# Substitutions in a minibinder against a VOC domain-containing protein

The target was a VOC domain-containing protein from Alphaproteobacteria.

Target sequence: MTLSMRRIVLFTKNMPGMMAFYRDVLGLKVRKDEKGWKEFDANGCVIALHNGTSAVGRRPPKIGFWAKDIPAARQELVGRGAKMSKLMTGGGLVRCEGKDPDGNPFSISDRA

Starting binder sequence: SKLSDEEKRELARAKMSEAVKIVVKHSKKAKDKKKAARKEKKINKALKEAQKGEDNPKKWLKATEKLLAKVKKIVAS

Modelled complex:
Amino acid sequence: MTLSMRRIVLFTKNMPGMMAFYRDVLGLKVRKDEKGWKEFDANGCVIALHNGTSAVGRRPPKIGFWAKDIPAARQELVGRGAKMSKLMTGGGLVRCEGKDPDGNPFSISDRA
Amino acid sequence: SKLSDEEKRELARAKMSEAVKIVVKHSKKAKDKKKAARKEKKINKALKEAQKGEDNPKKWLKATEKLLAKVKKIVAS
Repeated sequence: MTLSMRRIVLFTKNMPGMMAFYRDVLGLKVRKDEKGWKEFDANGCVIALHNGTSAVGRRPPKIGFWAKDIPAARQELVGRGAKMSKLMTGGGLVRCEGKDPDGNPFSISDRA
Repeated sequence: SKLSDEEKRELARAKMSEAVKIVVKHSKKAKDKKKAARKEKKINKALKEAQKGEDNPKKWLKATEKLLAKVKKIVAS
């Protein structure tokens, strides 16, 4: 049996802010736009938002996005309103990090 | 030259992208992992210092020019 990772679900009480972030800041194509349920195409996986109570823990899971040119992607995200960390290199990779409006962490890196 | 703030930011971004490409390429090709790790520490220190001025377009452009030159020197050493 082989499982494929299809969807990550984030619960939120701030659907308008989270929808705007994933659609307009991250630039993900909206896949579904239903009351209490939004889906975004993350180019091989779906990120979904579900109405509901959510609390971000001390060490939450981090969504890792790939981009070909990390300094360029960082500059675009910052220009669209994301707060991004400084660029770091390590182990043959470059990365930086941010958080969505609910405080869920994510990174962008060239780790293929 | 009479570059706008936006033009300075884009040129600085392009120099940053070039510097990062050099670092990543060098790190992936390195045979001596301890030597590569020491160079990576020097590069990350330089990268951190260069990014202190990123909010000022003129300072940012100069910092990325210096960073690119320094990265080339470190990877060649």

All structures and binding effects described here were computed rather than measured.

Trial 1. By the model's reckoning, the binder with Glu10 to Arg and Gln51 to Trp bound far more weakly than the starting design, which remained the running best. Gln51, on helix 2, had rested against target Lys86 and Leu87 and hydrogen-bonded to the Leu87 backbone, whereas Glu10, on helix 1, only grazed target Gln75. The variant could not be placed reliably, leaving its contacts unknown.

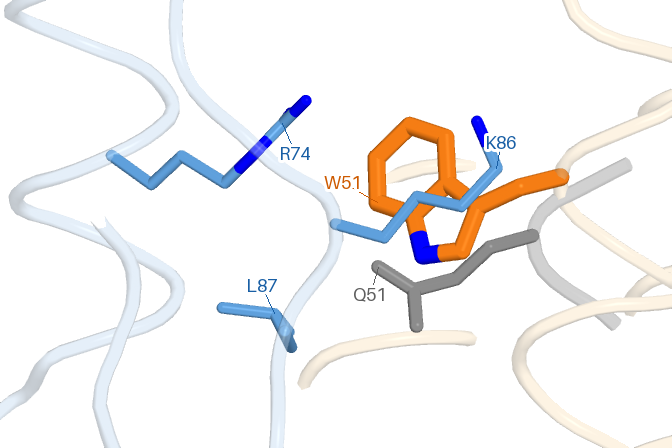
Gln51 to Trp near target Arg74, Lys86 and Leu87, with the old side chain gray, the new one orange and target residues blue. Throughout, dashed lines are the polar contacts of just the one model drawn; only those that persist from model to model count as bonds in the text.

Trial 2. Arg13 to Val, Glu40 to Asp and Lys48 to Gly together improved predicted binding and were carried forward. On helix 1, Val13 gave up arginine's salt bridge to target Asp69 but still lay against target Pro71, Ala72 and Gln75, suggesting that nonpolar contact sufficed there. On helix 2, Asp40 kept a hydrogen bond to the target's Gly91 backbone and lost the one to Gly90. Neither residue at position 48 made a lasting contact.

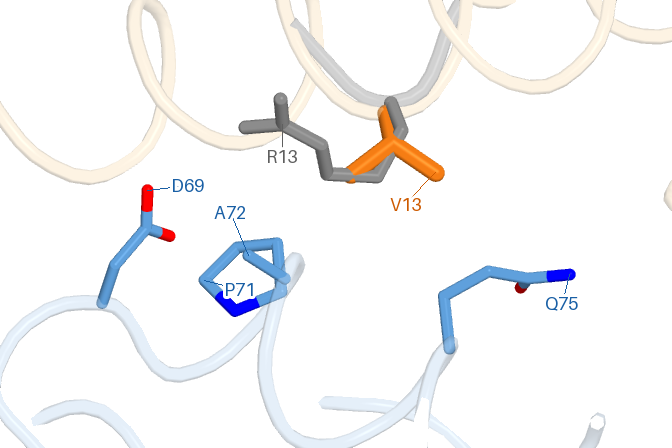
Arg13 to Val near target Asp69, Pro71, Ala72 and Gln75.

Trial 3. Arg9 to Trp, Asn44 to Gln and Leu47 to Met amounted to a large predicted setback. On helix 2, the longer Gln44 still bonded to the backbone of target Thr89 but lost asparagine's hydrogen bond to its side chain, a possible cause. Position 47 shifted from target Thr89 to Leu87, and position 9 stayed peripheral.

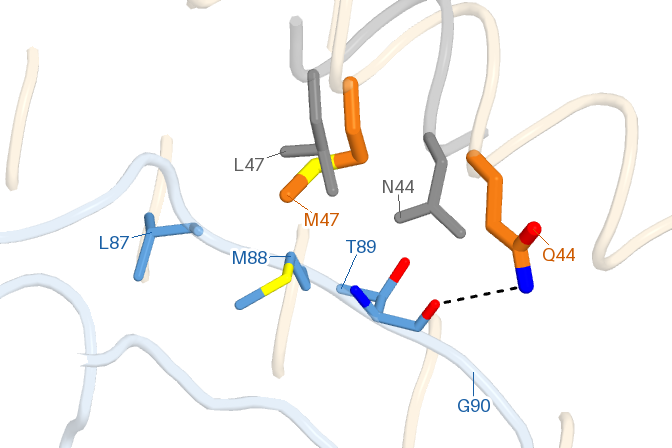
Asn44 to Gln and Leu47 to Met near target Leu87, Met88 and Thr89.

Trial 4. Under Val24 to Thr and Gln51 to Trp, computed affinity went down. Thr24, on helix 1, kept valine's contact with target Gly92 and added Leu93. Trp51 lay against target Arg74, Ser85 and Lys86 but lost the packing and backbone hydrogen bond at Leu87, which the ring's new contacts may not have repaid.

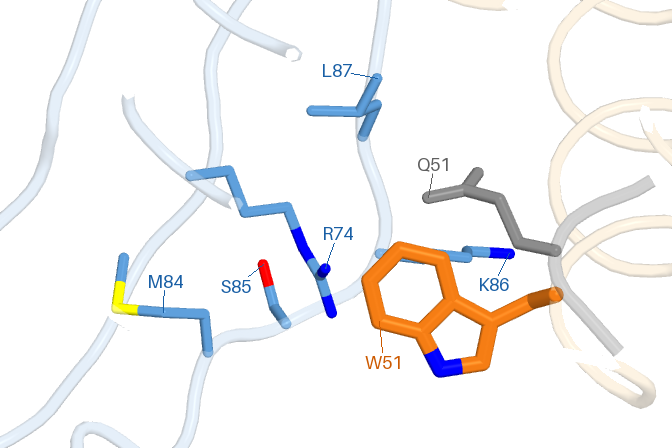
Gln51 to Trp near target Arg74, Ser85, Lys86 and Leu87.

Trial 5. The variant with Val13 to Ile, His26 to Tyr and Gln51 to Glu was modelled to bind about as well as the running best and was not adopted. Glu51, shaped much like glutamine, preserved the packing on target Lys86 and Leu87 and the backbone hydrogen bond. Ile13 kept target Ala72 and Gln75 but lost Pro71, while position 26 remained off the interface.

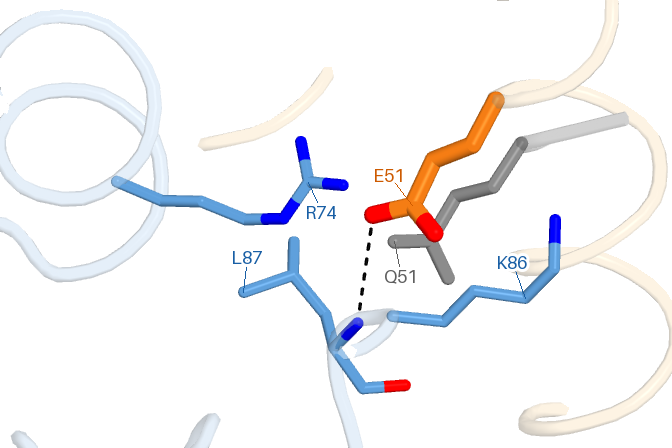
Gln51 to Glu near target Arg74, Lys86 and Leu87.

Trial 6. Relative to the running best, Met16 to Ile and Ile43 to Phe gave a better predicted binder, and both were retained. Ile16, on helix 1, met target Pro71 as methionine had. On helix 2, Phe43 packed against target Thr89, which isoleucine had scarcely reached. Binder Val20 and Asn44 also gained packing on Thr89, and Asp40 a hydrogen bond to it, so a closer fit around this strand residue plausibly helped.

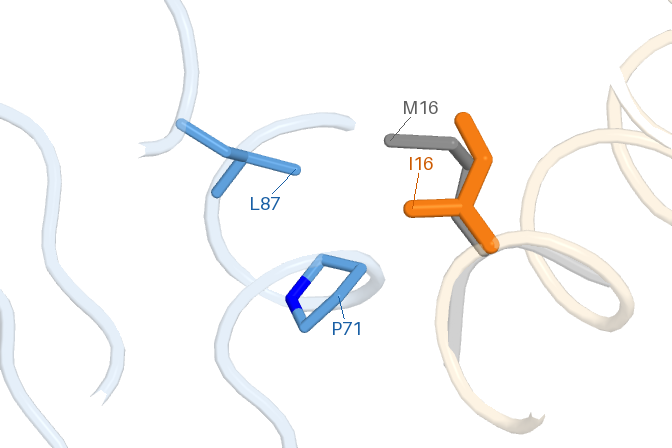
Met16 to Ile near target Pro71 and Leu87.

Trial 7. The predicted result of Lys28 to Arg and Gln51 to His was a setback. Arg28, on helix 1, added a hydrogen bond to the target's Gly92 backbone and a salt bridge to Asp110. His51 kept glutamine's contacts and also reached target Arg74. These gains may have been outweighed elsewhere, as binder Val13 lost target Pro71, and binder Val20 and Asp40 lost interactions with target Thr89.

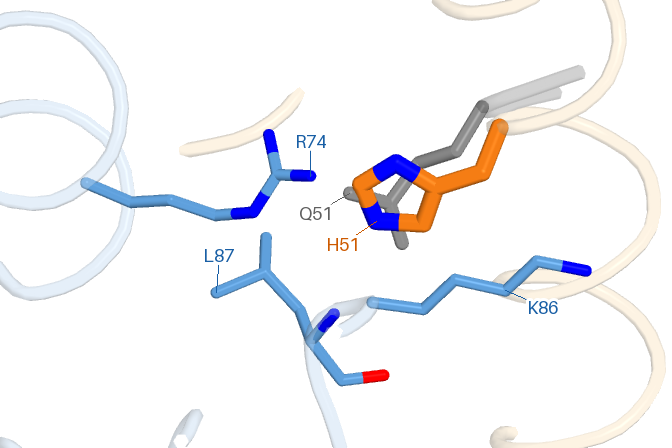
Gln51 to His near target Arg74, Lys86 and Leu87.

Trial 8. With Val20 to Asp and Glu54 to Asp, expected affinity fell sharply. No dependable bound structure emerged. Val20, on helix 1, had sat against target Pro71, Thr89 and Val94, a largely nonpolar patch where burying a charge would be costly. Glu54, in the loop after helix 2, had formed a salt bridge with target Arg74 that the shorter aspartate might not span.

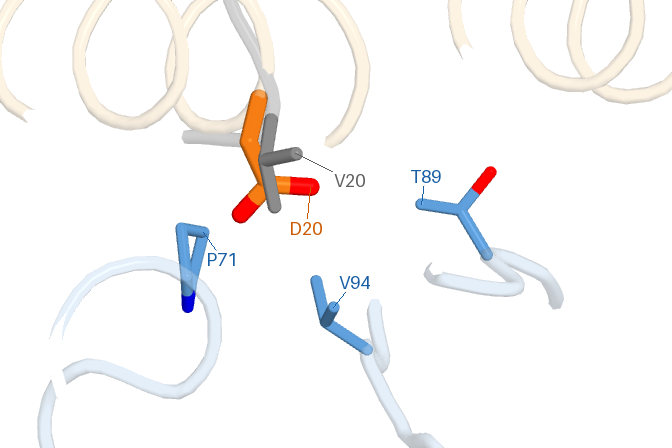
Val20 to Asp near target Pro71, Thr89 and Val94.

Trial 9. The model judged the variant with Ile16 to Phe, Ser17 to Pro and Leu47 to Phe a far weaker binder. Its position on the target was unresolved. Ser17 had hydrogen-bonded to target Asp69, which proline cannot do, and proline may also have distorted helix 1. The phenylalanines could have crowded target Pro71 and Leu87, previously contacted by Ile16 and Leu47 respectively.

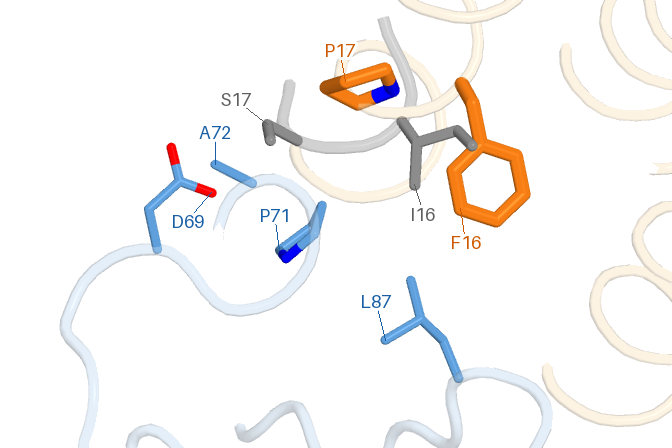
Ile16 to Phe and Ser17 to Pro near target Asp69, Pro71 and Leu87.

Trial 10. Ser27 to Asn, Asn44 to Glu and Gly48 to Ser made the binder much poorer than the running best in the prediction. Glu44 touched target Thr89 but lost both of asparagine's hydrogen bonds to it, and Ser48 lacked the bond from glycine's backbone to target Lys86. Position 27 stayed marginal. Weaker polar anchoring of helix 2 was a likely contributor.

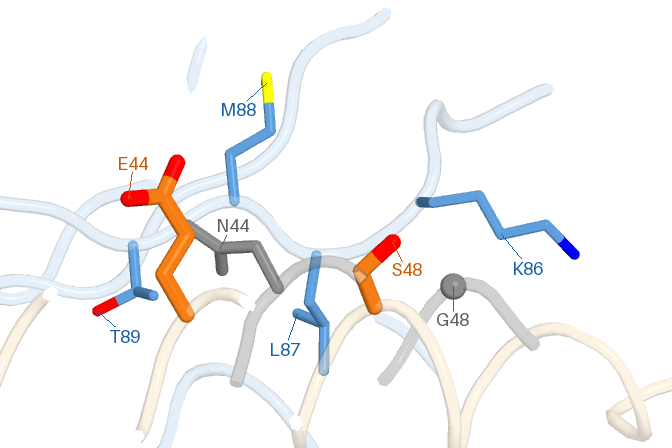
Asn44 to Glu and Gly48 to Ser near target Lys86, Met88 and Thr89.

Trial 11. Val24 to Glu, Gln51 to Trp and Glu54 to Asp were computed to be a major setback. Glu24 lost valine's contact with target Leu93 and brought a negative charge close to target Asp110, probably causing repulsion. Trp51 again lacked the hydrogen bond to the target's Leu87 backbone, and Asp54 formed no salt bridge with target Arg74.

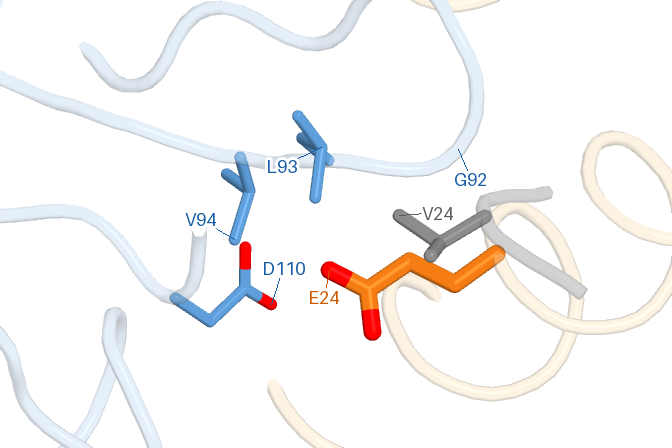
Val24 to Glu near target Gly92, Leu93 and Asp110.

Trial 12. Under Val13 to Tyr and Trp60 to His, predicted affinity dropped steeply. Tyr13 kept target Pro71 and Gln75 but lost Ala72. Binder Ile16 and Ser17 both lost target Pro71, and Ser17 its bond to target Asp69, suggesting that the bulky ring displaced helix 1. On helix 3, His60 lacked tryptophan's contact with target Gln75.

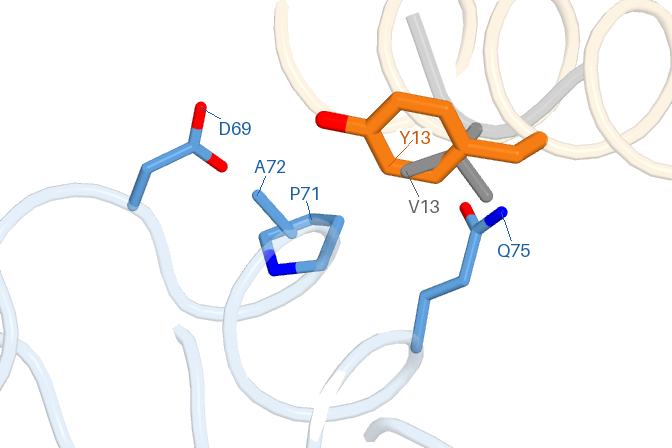
Val13 to Tyr near target Asp69, Pro71, Ala72 and Gln75.

Trial 13. By the model's reckoning, Glu10 to Lys, Lys52 to Glu and Trp60 to Phe produced a stronger binder, which became the running best. On helix 2, Glu52 formed a salt bridge with target Lys86, where the like-charged lysine had made only glancing contact. This was the most evident explanation, though it was not isolated. Position 10 stayed clear of the target, and Phe60 gave up target Gln75, so that contact appeared dispensable.

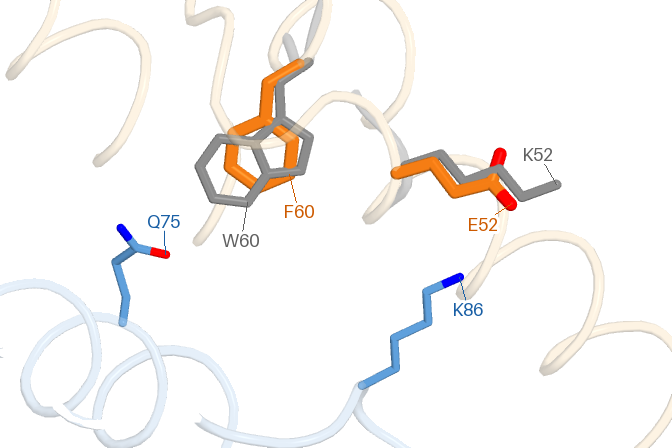
Lys52 to Glu and Trp60 to Phe near target Gln75 and Lys86.

Trial 14. Compared with the running best, Ser27 to Pro, Asp40 to Gly and Asn44 to Phe left a far poorer predicted binder. Gly40 lost aspartate's contacts with target Thr89 and Gly90, while Phe44 kept only target Met88, so neither hydrogen-bonded to Thr89 any longer. Pro27 may also have bent helix 1. A new salt bridge from binder Lys25 to target Asp110 evidently did not compensate.

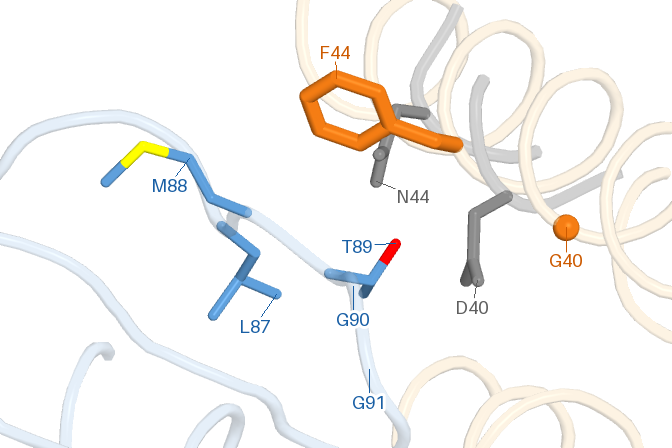
Asn44 to Phe and Asp40 to Gly near target Met88, Thr89 and Gly90.

Trial 15. Val13 to Ala, Asp40 to Tyr and Glu54 to Lys were together a severe modelled setback. Without a reliable complex, the causes could only be inferred. Alanine offered less surface to target Pro71 and Ala72, tyrosine was bulky for aspartate's place beside target Thr89, and lysine put a positive charge where glutamate had paired with target Arg74.

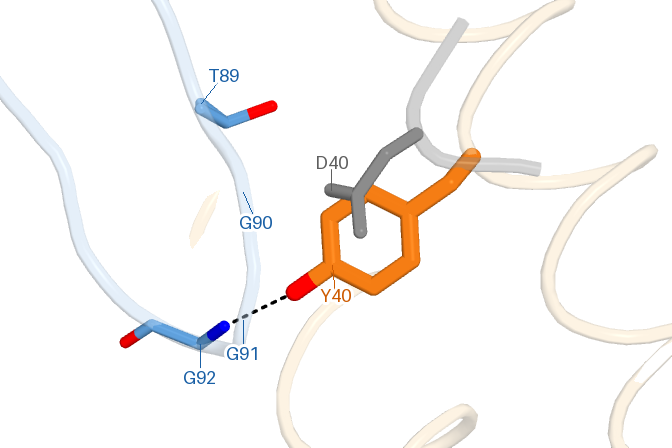
Asp40 to Tyr near target Thr89, Gly90 and Gly91.

Trial 16. With Val13 to Ile, Val23 to Leu and Asp40 to Ala, computed affinity declined sharply. Ile13 kept valine's contacts, and Leu23, on helix 1, still met target Thr89. Ala40 lost aspartate's hydrogen bond to Thr89 and most of its packing. Since Ile13 had been tolerated in trial 5, this loss or the larger Leu23 seemed the likelier cause.

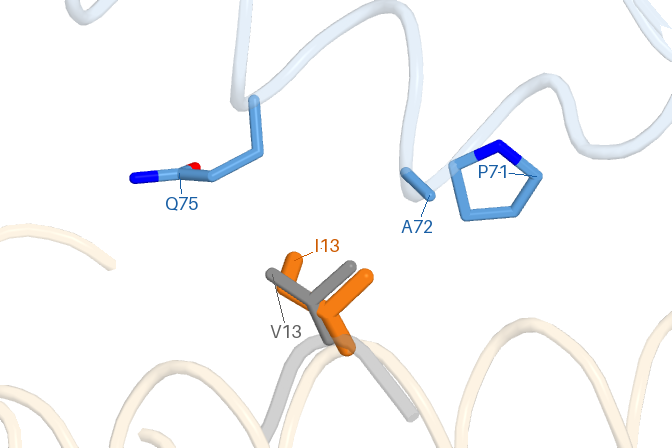
Val13 to Ile near target Pro71, Ala72 and Gln75.

Trial 17. The variant with Val13 to Gln, Asn44 to Arg and Glu54 to Ala was predicted to bind far more weakly than the running best. Its binding mode remained uncertain. Glutamine made position 13 polar beside target Pro71 and Ala72, arginine was probably too long to copy asparagine's bonds to target Thr89, and alanine could not pair with target Arg74.

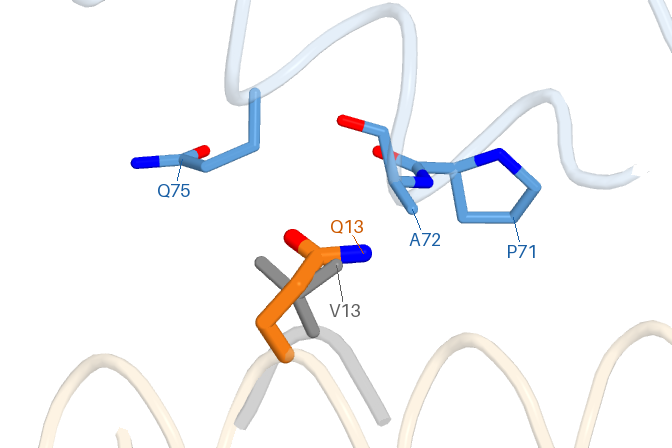
Val13 to Gln near target Pro71, Ala72 and Gln75.

Trial 18. Relative to the running best, Val13 to Thr, Val24 to Thr and Glu54 to Met gave a poorer modelled binder. The threonines, close to valine in shape, largely preserved the packing, with Thr13 losing target Gln75 and Thr24 gaining target Thr89. The uncharged Met54 only brushed target Arg74, so the missing salt bridge or the threonines' added polarity may have been responsible.

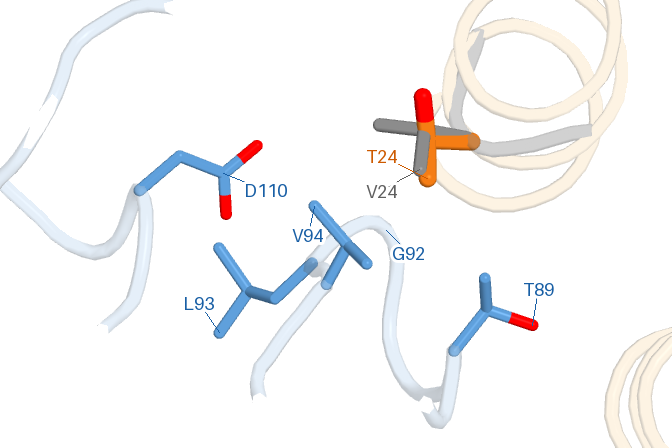
Val24 to Thr near target Thr89, Gly92 and Leu93.

The best design overall came from trial 13 and carried the substitutions of trials 2, 6 and 13. It had a confidently modelled interface and was predicted to bind far better than the starting design.

Final binder sequence: SKLSDEEKRKLAVAKISEAVKIVVKHSKKAKDKKKAARKDKKFNKALGEAQEGEDNPKKFLKATEKLLAKVKKIVAS

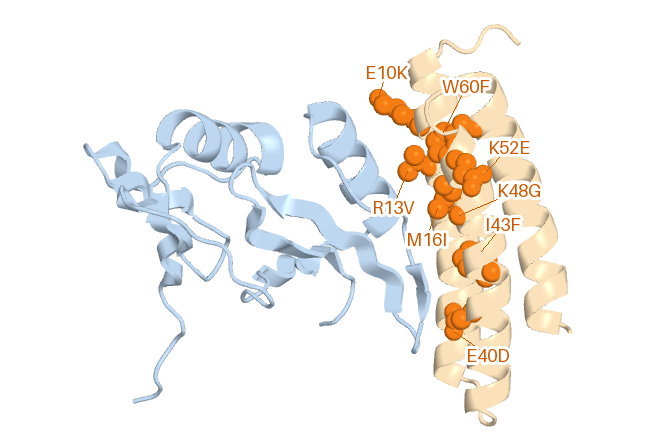
The final complex, with the target pale blue, the binder pale orange and side chains that differ from the start as orange spheres.

Because substitutions were made in groups, preferences at single positions remained inferences. On binder helix 1, the predictions favored compact nonpolar side chains: Val13 and Ile16 against target Pro71, Val20 and Val23 against target Thr89, and Val24 against target Gly92 and Leu93. Binder Ser17 supplied a hydrogen bond to target Asp69.

On helix 2, they favored short polar side chains, Asp40 and Asn44, bonding to target Thr89, with binder Phe43 packed alongside. Binder position 51 suited glutamine or glutamate, which reached the target's Leu87 backbone. Binder Glu52 and Glu54 complemented the positive charges of target Lys86 and Arg74.

The predictions argued against rings at binder positions 13 and 51, acidic residues at 20 and 24, and proline within helix 1. Every variant that replaced Asp40, Asn44 or Glu54 was also computed to bind more weakly.